Student: The target is 6-carboxy-5,6,7,8-tetrahydropterin synthase from Bacteroidota: MIQITRRETFNAAHRLFNPKWSEEKNYEVFGPCSKVHGHNWELFVTVIGEVAEDTGFVVDLKALSRTMREEVISKVDHTYLNEDVAFLAGKLPTTENFAIAIWDILKPAIKQKHGVDLYKIKLTETANHYVEYFGH

The starting binder is a nanobody: QVQLVESGGALVQPGGSLRLSCAASGFTSSFVITRWYRQAPGKEREWVAGMMGDGTSISYEDSVKGRFTISRDDARNTVYLQMNSLKPEDTAVYYCNVLYDSSYWGQGTQVTVSS

The two are predicted to dock like this:
Amino acid sequence: MIQITRRETFNAAHRLFNPKWSEEKNYEVFGPCSKVHGHNWELFVTVIGEVAEDTGFVVDLKALSRTMREEVISKVDHTYLNEDVAFLAGKLPTTENFAIAIWDILKPAIKQKHGVDLYKIKLTETANHYVEYFGH
Amino acid sequence: QVQLVESGGALVQPGGSLRLSCAASGFTSSFVITRWYRQAPGKEREWVAGMMGDGTSISYEDSVKGRFTISRDDARNTVYLQMNSLKPEDTAVYYCNVLYDSSYWGQGTQVTVSS
């Protein structure tokens, strides 16, 4: 079994904000993250599968890139995650919740379209902050 | 109060050009995201172009890439959409949207591309 990773990037804004709390309480709990701010995000998708005898590939990387763009990137790029992204509705858009939601979208799509298994999501919010999620 | 006012919508022939303006007032700091949307009759509003607050990251919907350009003038607090090589399918009401402390919308300006 071989793992292969594709990286895509996008830009999106969010805030960590409980609408039941005052602005002051939100700032006390979340600090500057309670204010609207944007990041240059990176999404790494790692799939696992066997090398096909006829092509020598685990997956067509251009096709994997299209799946990532159609299912996720096109819906989040240049958006406000708190309000503009249907698959995040009702969830605080932390990096963790965002990665879980992306996993839930990509796992069935990758299996259906490419016949390989999603192994890992890595979602980078900043150079110093990222999440890795293995589906469990 | 925060206001966004779009202008520049007109009737143009296919192949023509327009520049839309979005004048912003009532803001105390820079926008986090600036965007243009459009809504054709009987269709849902669709994203057209977006620009992150520092102006360094810009993205376009595929059907307008190479034809439309988003820009801004910070001194005038105004956002622009330059539309070139216009096609009948570009006919829509165009809306300015900014993200500041929340999301704000303008009233829209009508663009009609017809021979």

How does it sit?

Tutor: Numbering sequentially along each chain, its CDR1 sets Val32 against target Val36 and His37, and Ile33 against Ala13 and Thr79. Binder Arg35 forms a salt bridge with target Asp84 and hydrogen-bonds to the His78 backbone. In CDR2, Met52, Ser57 and Ser59 gather around target Asn11, Asp77 and His78, while Leu99 of CDR3 rests on target Val36 and Tyr80. All structures and binding effects here are computed predictions, not measurements.

Student: With histidine in place of Arg35, does the binder retain less affinity?

Tutor: Yes, it is predicted to retain far less, and has no reliable pose. Histidine is shorter and mostly uncharged, so it probably cannot replace the salt bridge to target Asp84.

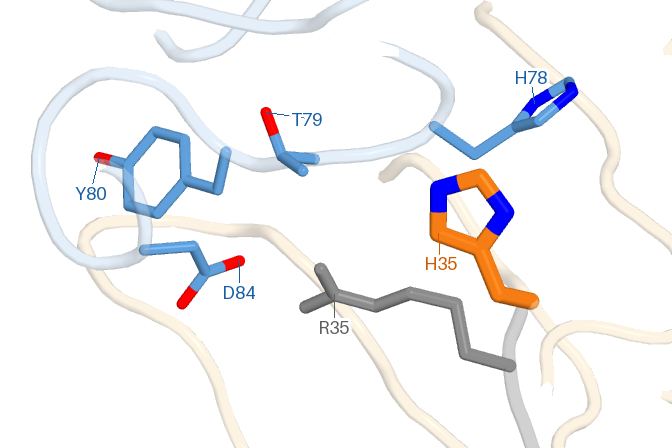
Histidine (orange) in place of Arg35 (gray), with target His78, Thr79, Tyr80 and Asp84 (blue). The close-ups each come from a single predicted structure, whose polar contacts are dashed; the description keeps to bonds found in a majority of the models.

Student: Do phenylalanines in place of Leu99 and Tyr100 make a weaker binder?

Tutor: Yes, much weaker in the prediction, with its placement uncertain. A ring may crowd target Val36 and Tyr80, where leucine fits. Binder Tyr100 only grazes Val36, but this trial cannot separate the substitutions.

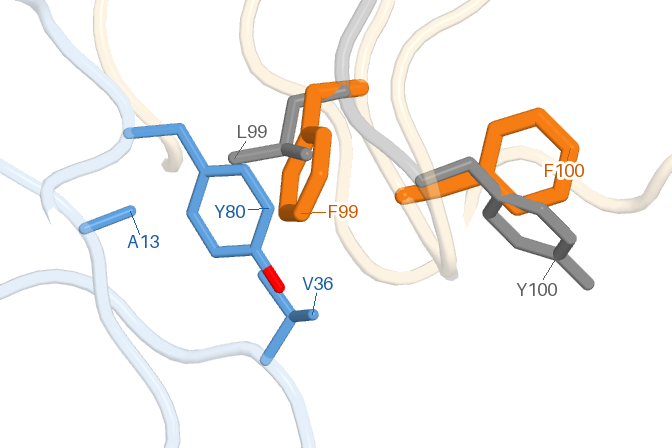
Phenylalanines in place of Leu99 and Tyr100, laid onto the earlier pose beside target Val36 and Tyr80.

Student: What is the effect of histidine in place of Ile58?

Tutor: Strongly negative, as modelled. The isoleucine hardly meets target His78 and the variant has no dependable pose, so contacts do not explain the loss.

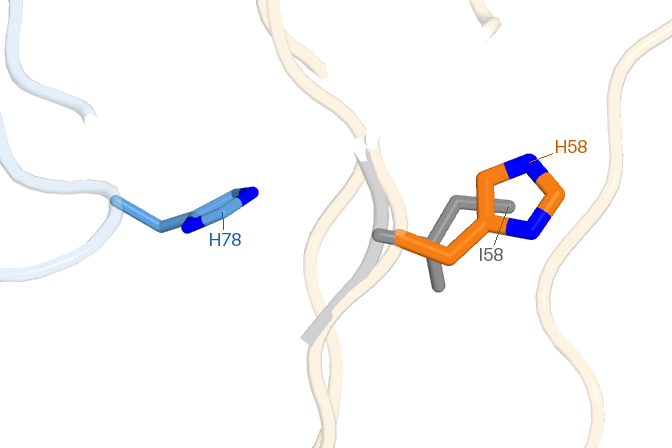
Histidine in place of Ile58, laid onto the earlier pose beside target His78.

Student: How does binding compare with glutamine in place of Met51?

Tutor: It is predicted to be tighter, making this the running best. Either residue only brushes target His78, and binder Ser57 loses a hydrogen bond to that histidine, so the gain has no evident explanation.

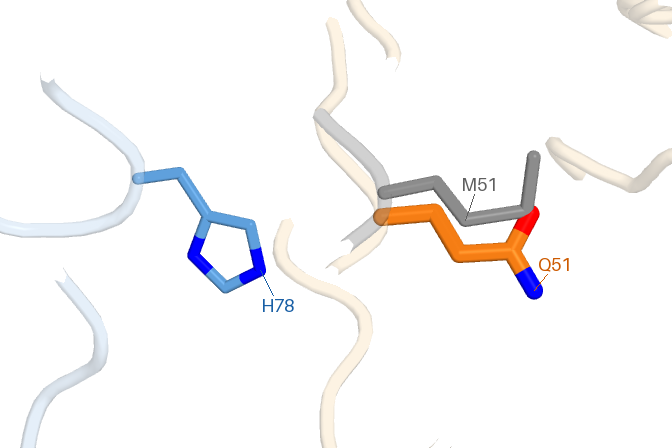
Glutamine in place of Met51, near target His78.

Student: Are isoleucine in place of Gly50 and leucine in place of Ile58 an improvement?

Tutor: No, a large predicted regression, with no settled pose. The glycine's backbone hydrogen-bonds to target His78, and added bulk might obstruct that approach, though either substitution could be responsible.

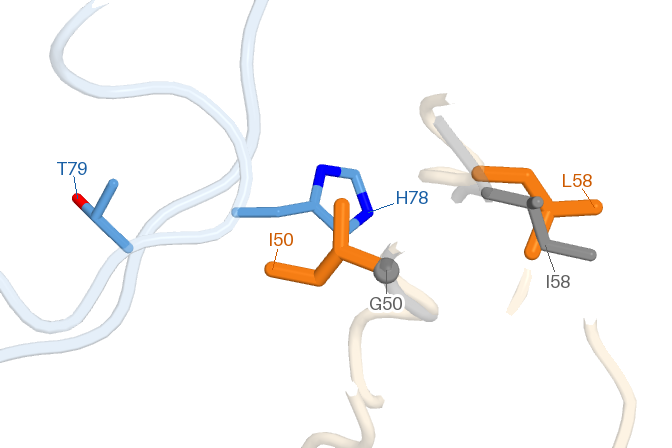
Isoleucine in place of Gly50 and leucine in place of Ile58, laid onto the earlier pose near target His78.

Student: Is less affinity retained with methionine in place of Arg35 and glutamate in place of Ser59?

Tutor: Yes, less is expected, and the pose changes. The old bonds to target Asp84, His78 and Asp77 disappear. Methionine now meets target His37, while glutamate lies against Val36 and Tyr80, near Glu83. Lost attraction and new repulsion may both contribute.

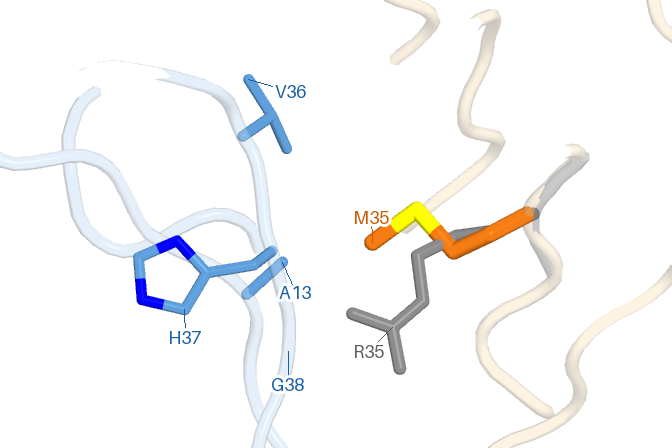
Methionine in place of Arg35, with the old binder laid onto the new pose near target Val36 and His37.

Student: Does glutamate in place of Ile33 weaken binding?

Tutor: Yes, predicted binding is far weaker, and no convincing pose emerges. In the running best, isoleucine nestles among target Ala13, His78 and Thr79, where burying a charge is probably costly.

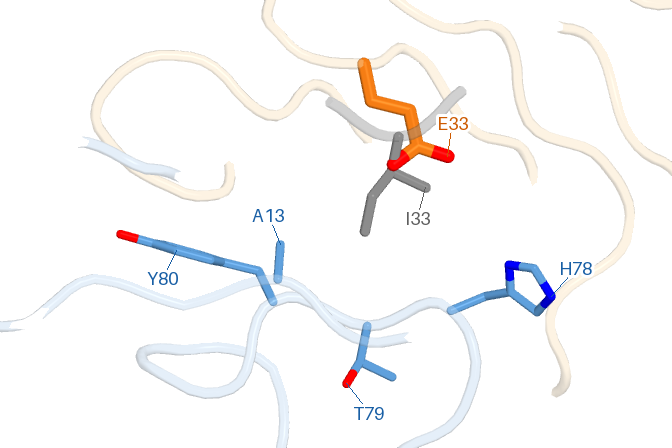
Glutamate in place of Ile33, with target Ala13, His78 and Thr79.

Student: What is the effect of phenylalanine in place of Met52?

Tutor: Neutral, roughly, in the prediction, so methionine stays. The ring keeps target Asn11 and His78 and adds Ala12, Gly38 and His39. Perhaps offsetting this, binder Val32 leaves target His37, and binder Arg35 and Ser59 lose hydrogen bonds.

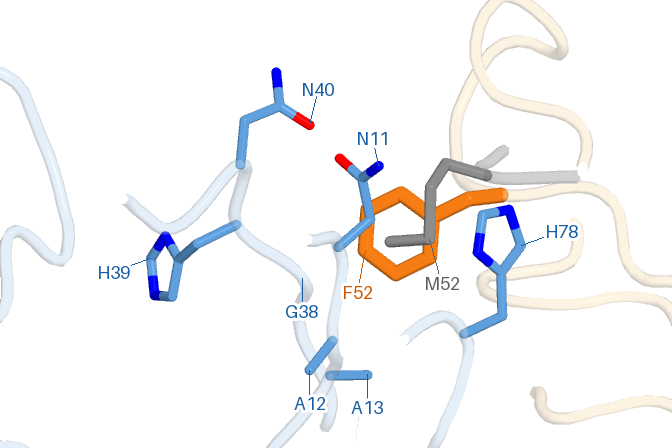
Phenylalanine in place of Met52, with target Asn11, Ala12, Gly38, His39 and His78.

Student: How does isoleucine in place of Val32 compare with the running best?

Tutor: It is modelled to bind more weakly. Both side chains touch target Val36 and His37, so the contacts leave this unexplained.

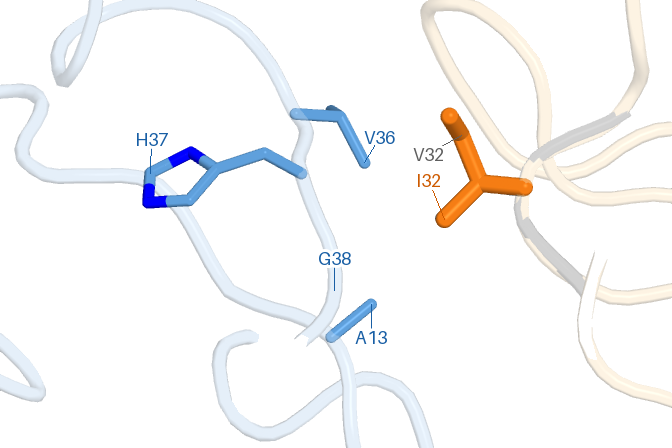
Isoleucine in place of Val32, with target Val36 and His37.

Student: Is leucine in place of Ile33 an improvement?

Tutor: Yes, a predicted improvement, and it is carried forward. Leucine gives up target Ala13 but keeps His78 and Thr79. Binder Ser57 regains its hydrogen bond to His78, while Arg35 loses its own. Leucine's different branching may suit this loop better.

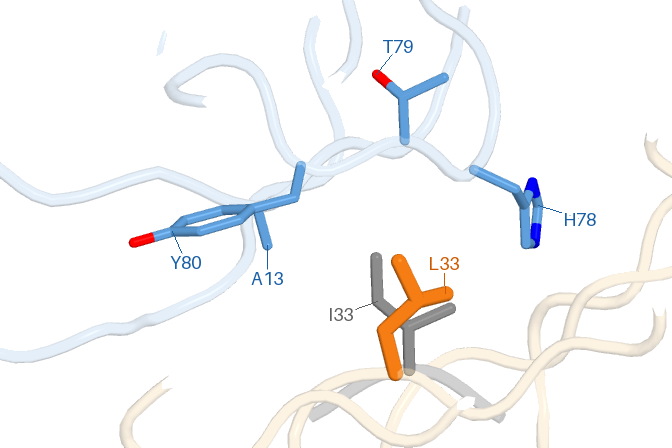
Leucine in place of Ile33, with target Ala13, His78 and Thr79.

Student: Does asparagine in place of Ser57 leave less affinity?

Tutor: No, computed affinity is about the same, and serine stays. Side-chain hydrogen bonds to target Asn11 and His78 give way to one with Asn40, possibly an even trade, and the backbone bond to His78 persists.

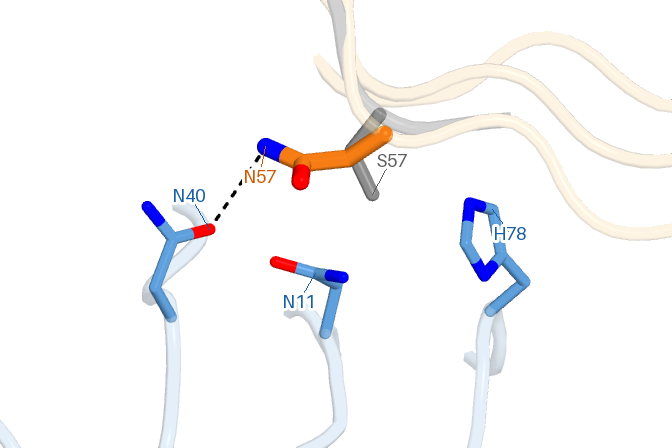
Asparagine in place of Ser57, with target Asn11, Asn40 and His78.

Student: Do phenylalanine in place of Met52 and leucine in place of Ser59 make a weaker binder?

Tutor: No, a stronger one by prediction, and the new running best. The ring extends methionine's contacts to target Ala12, Ala13, Gly38 and His39. Leucine lies against target Asp77 and His78, giving up serine's hydrogen bond to Asp77. Phenylalanine alone is about neutral in an earlier background, but leucine is never tried alone, so credit belongs to the pair.

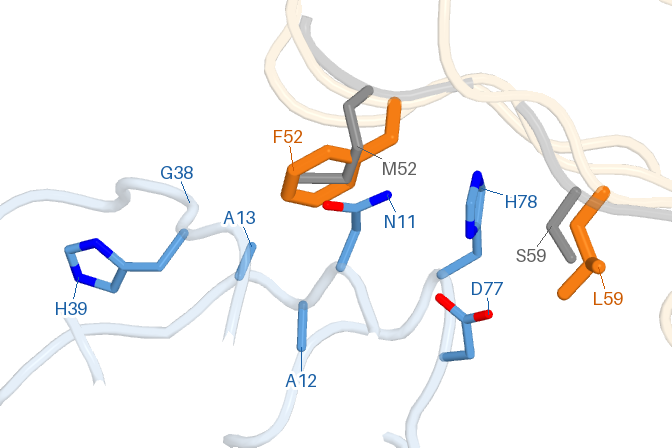
Phenylalanine in place of Met52 and leucine in place of Ser59, with target Asn11, His39, Asp77 and His78.

Student: What effect does lysine in place of Ser57 have?

Tutor: About neutral, as computed, so it is not kept. Lysine loses serine's side-chain hydrogen bonds but keeps the backbone bond to target His78, and leaning on target Asn11 may compensate.

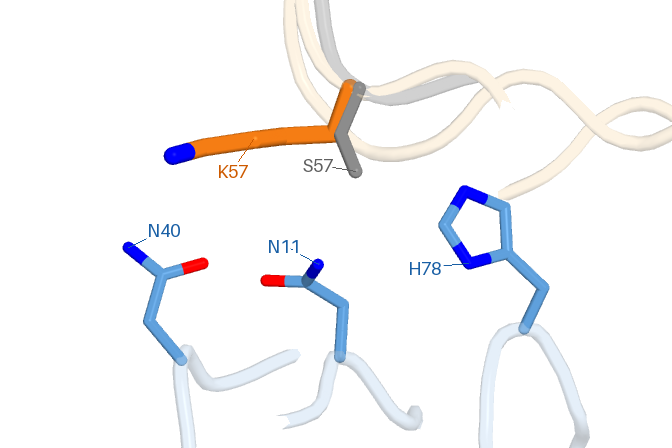
Lysine in place of Ser57, with target Asn11, Asn40 and His78.

Student: How does binding compare with isoleucine in place of Leu33 and aspartate in place of Leu59?

Tutor: It is predicted to be far weaker. Aspartate replaces leucine's packing with a negative charge beside target Asp77, suggesting repulsion. Isoleucine trades target His78 for Ala13, and binder Phe52 also leaves His78. Both substitutions may contribute.

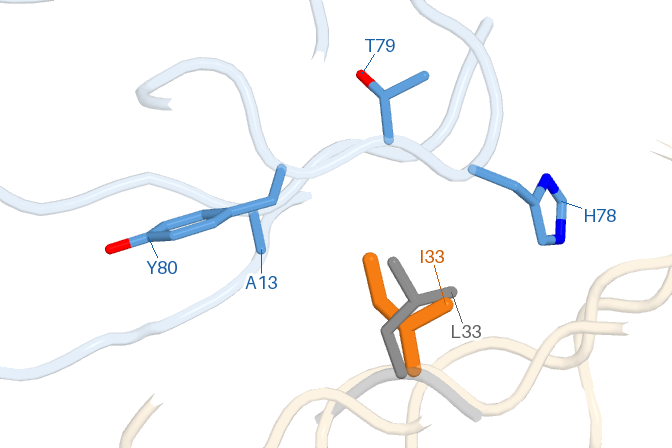
Isoleucine in place of Leu33, with target Ala13, His78 and Thr79.

Student: Does arginine in place of Ser57 improve binding?

Tutor: No, it is a predicted regression. Like lysine, arginine loses serine's side-chain hydrogen bonds, touches target Asn11 and keeps the backbone bond to His78. Those contacts do not explain the difference, though its broader tip may fit less easily.

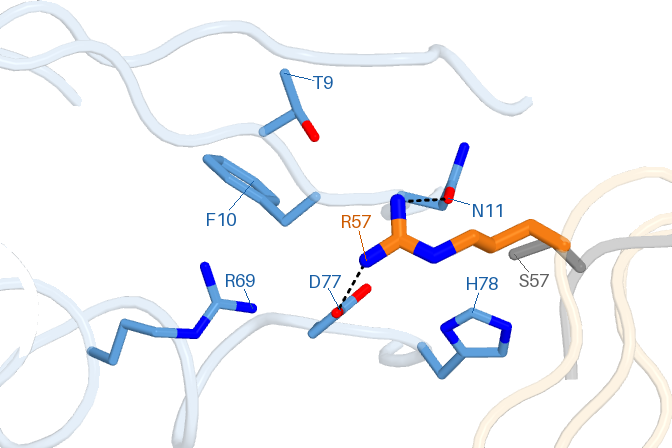
Arginine in place of Ser57, with target Asn11, Arg69, Asp77 and His78.

Student: Which design is best overall?

Tutor: The one carrying Leu33, Gln51, Phe52 and Leu59. It has a confidently modelled interface and is predicted to bind far better than the start: QVQLVESGGALVQPGGSLRLSCAASGFTSSFVLTRWYRQAPGKEREWVAGQFGDGTSILYEDSVKGRFTISRDDARNTVYLQMNSLKPEDTAVYYCNVLYDSSYWGQGTQVTVSS

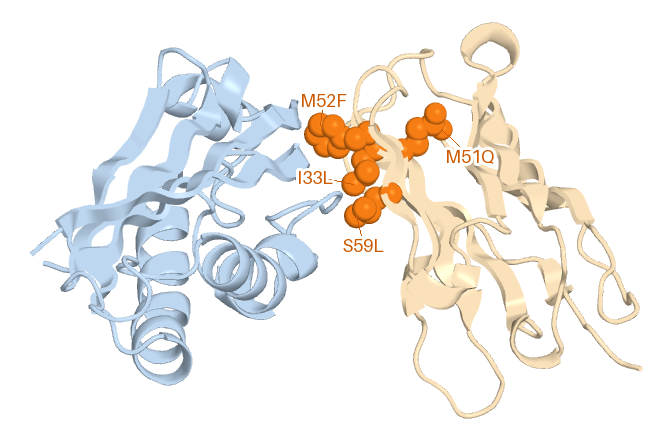
The final complex, with the target pale blue, the binder pale orange and the substituted side chains as orange spheres.

Student: What does this target want from a binder?

Tutor: The predictions favor nonpolar packing around target His78, with leucine at binder position 33 and phenylalanine at 52 paired with leucine at 59. They favor keeping binder Arg35 opposite target Asp84, and binder Val32 and Leu99 against target Val36. Glutamine helps at 51 for unclear reasons. Position 57 bonds to His78 through its backbone and accepts serine, asparagine or lysine better than arginine.

They disfavor acidic side chains at binder position 33, isoleucine at 32 and histidine at 58. Acids at 59 and extra bulk at 50 or 99 also look risky, though that evidence comes only from paired substitutions.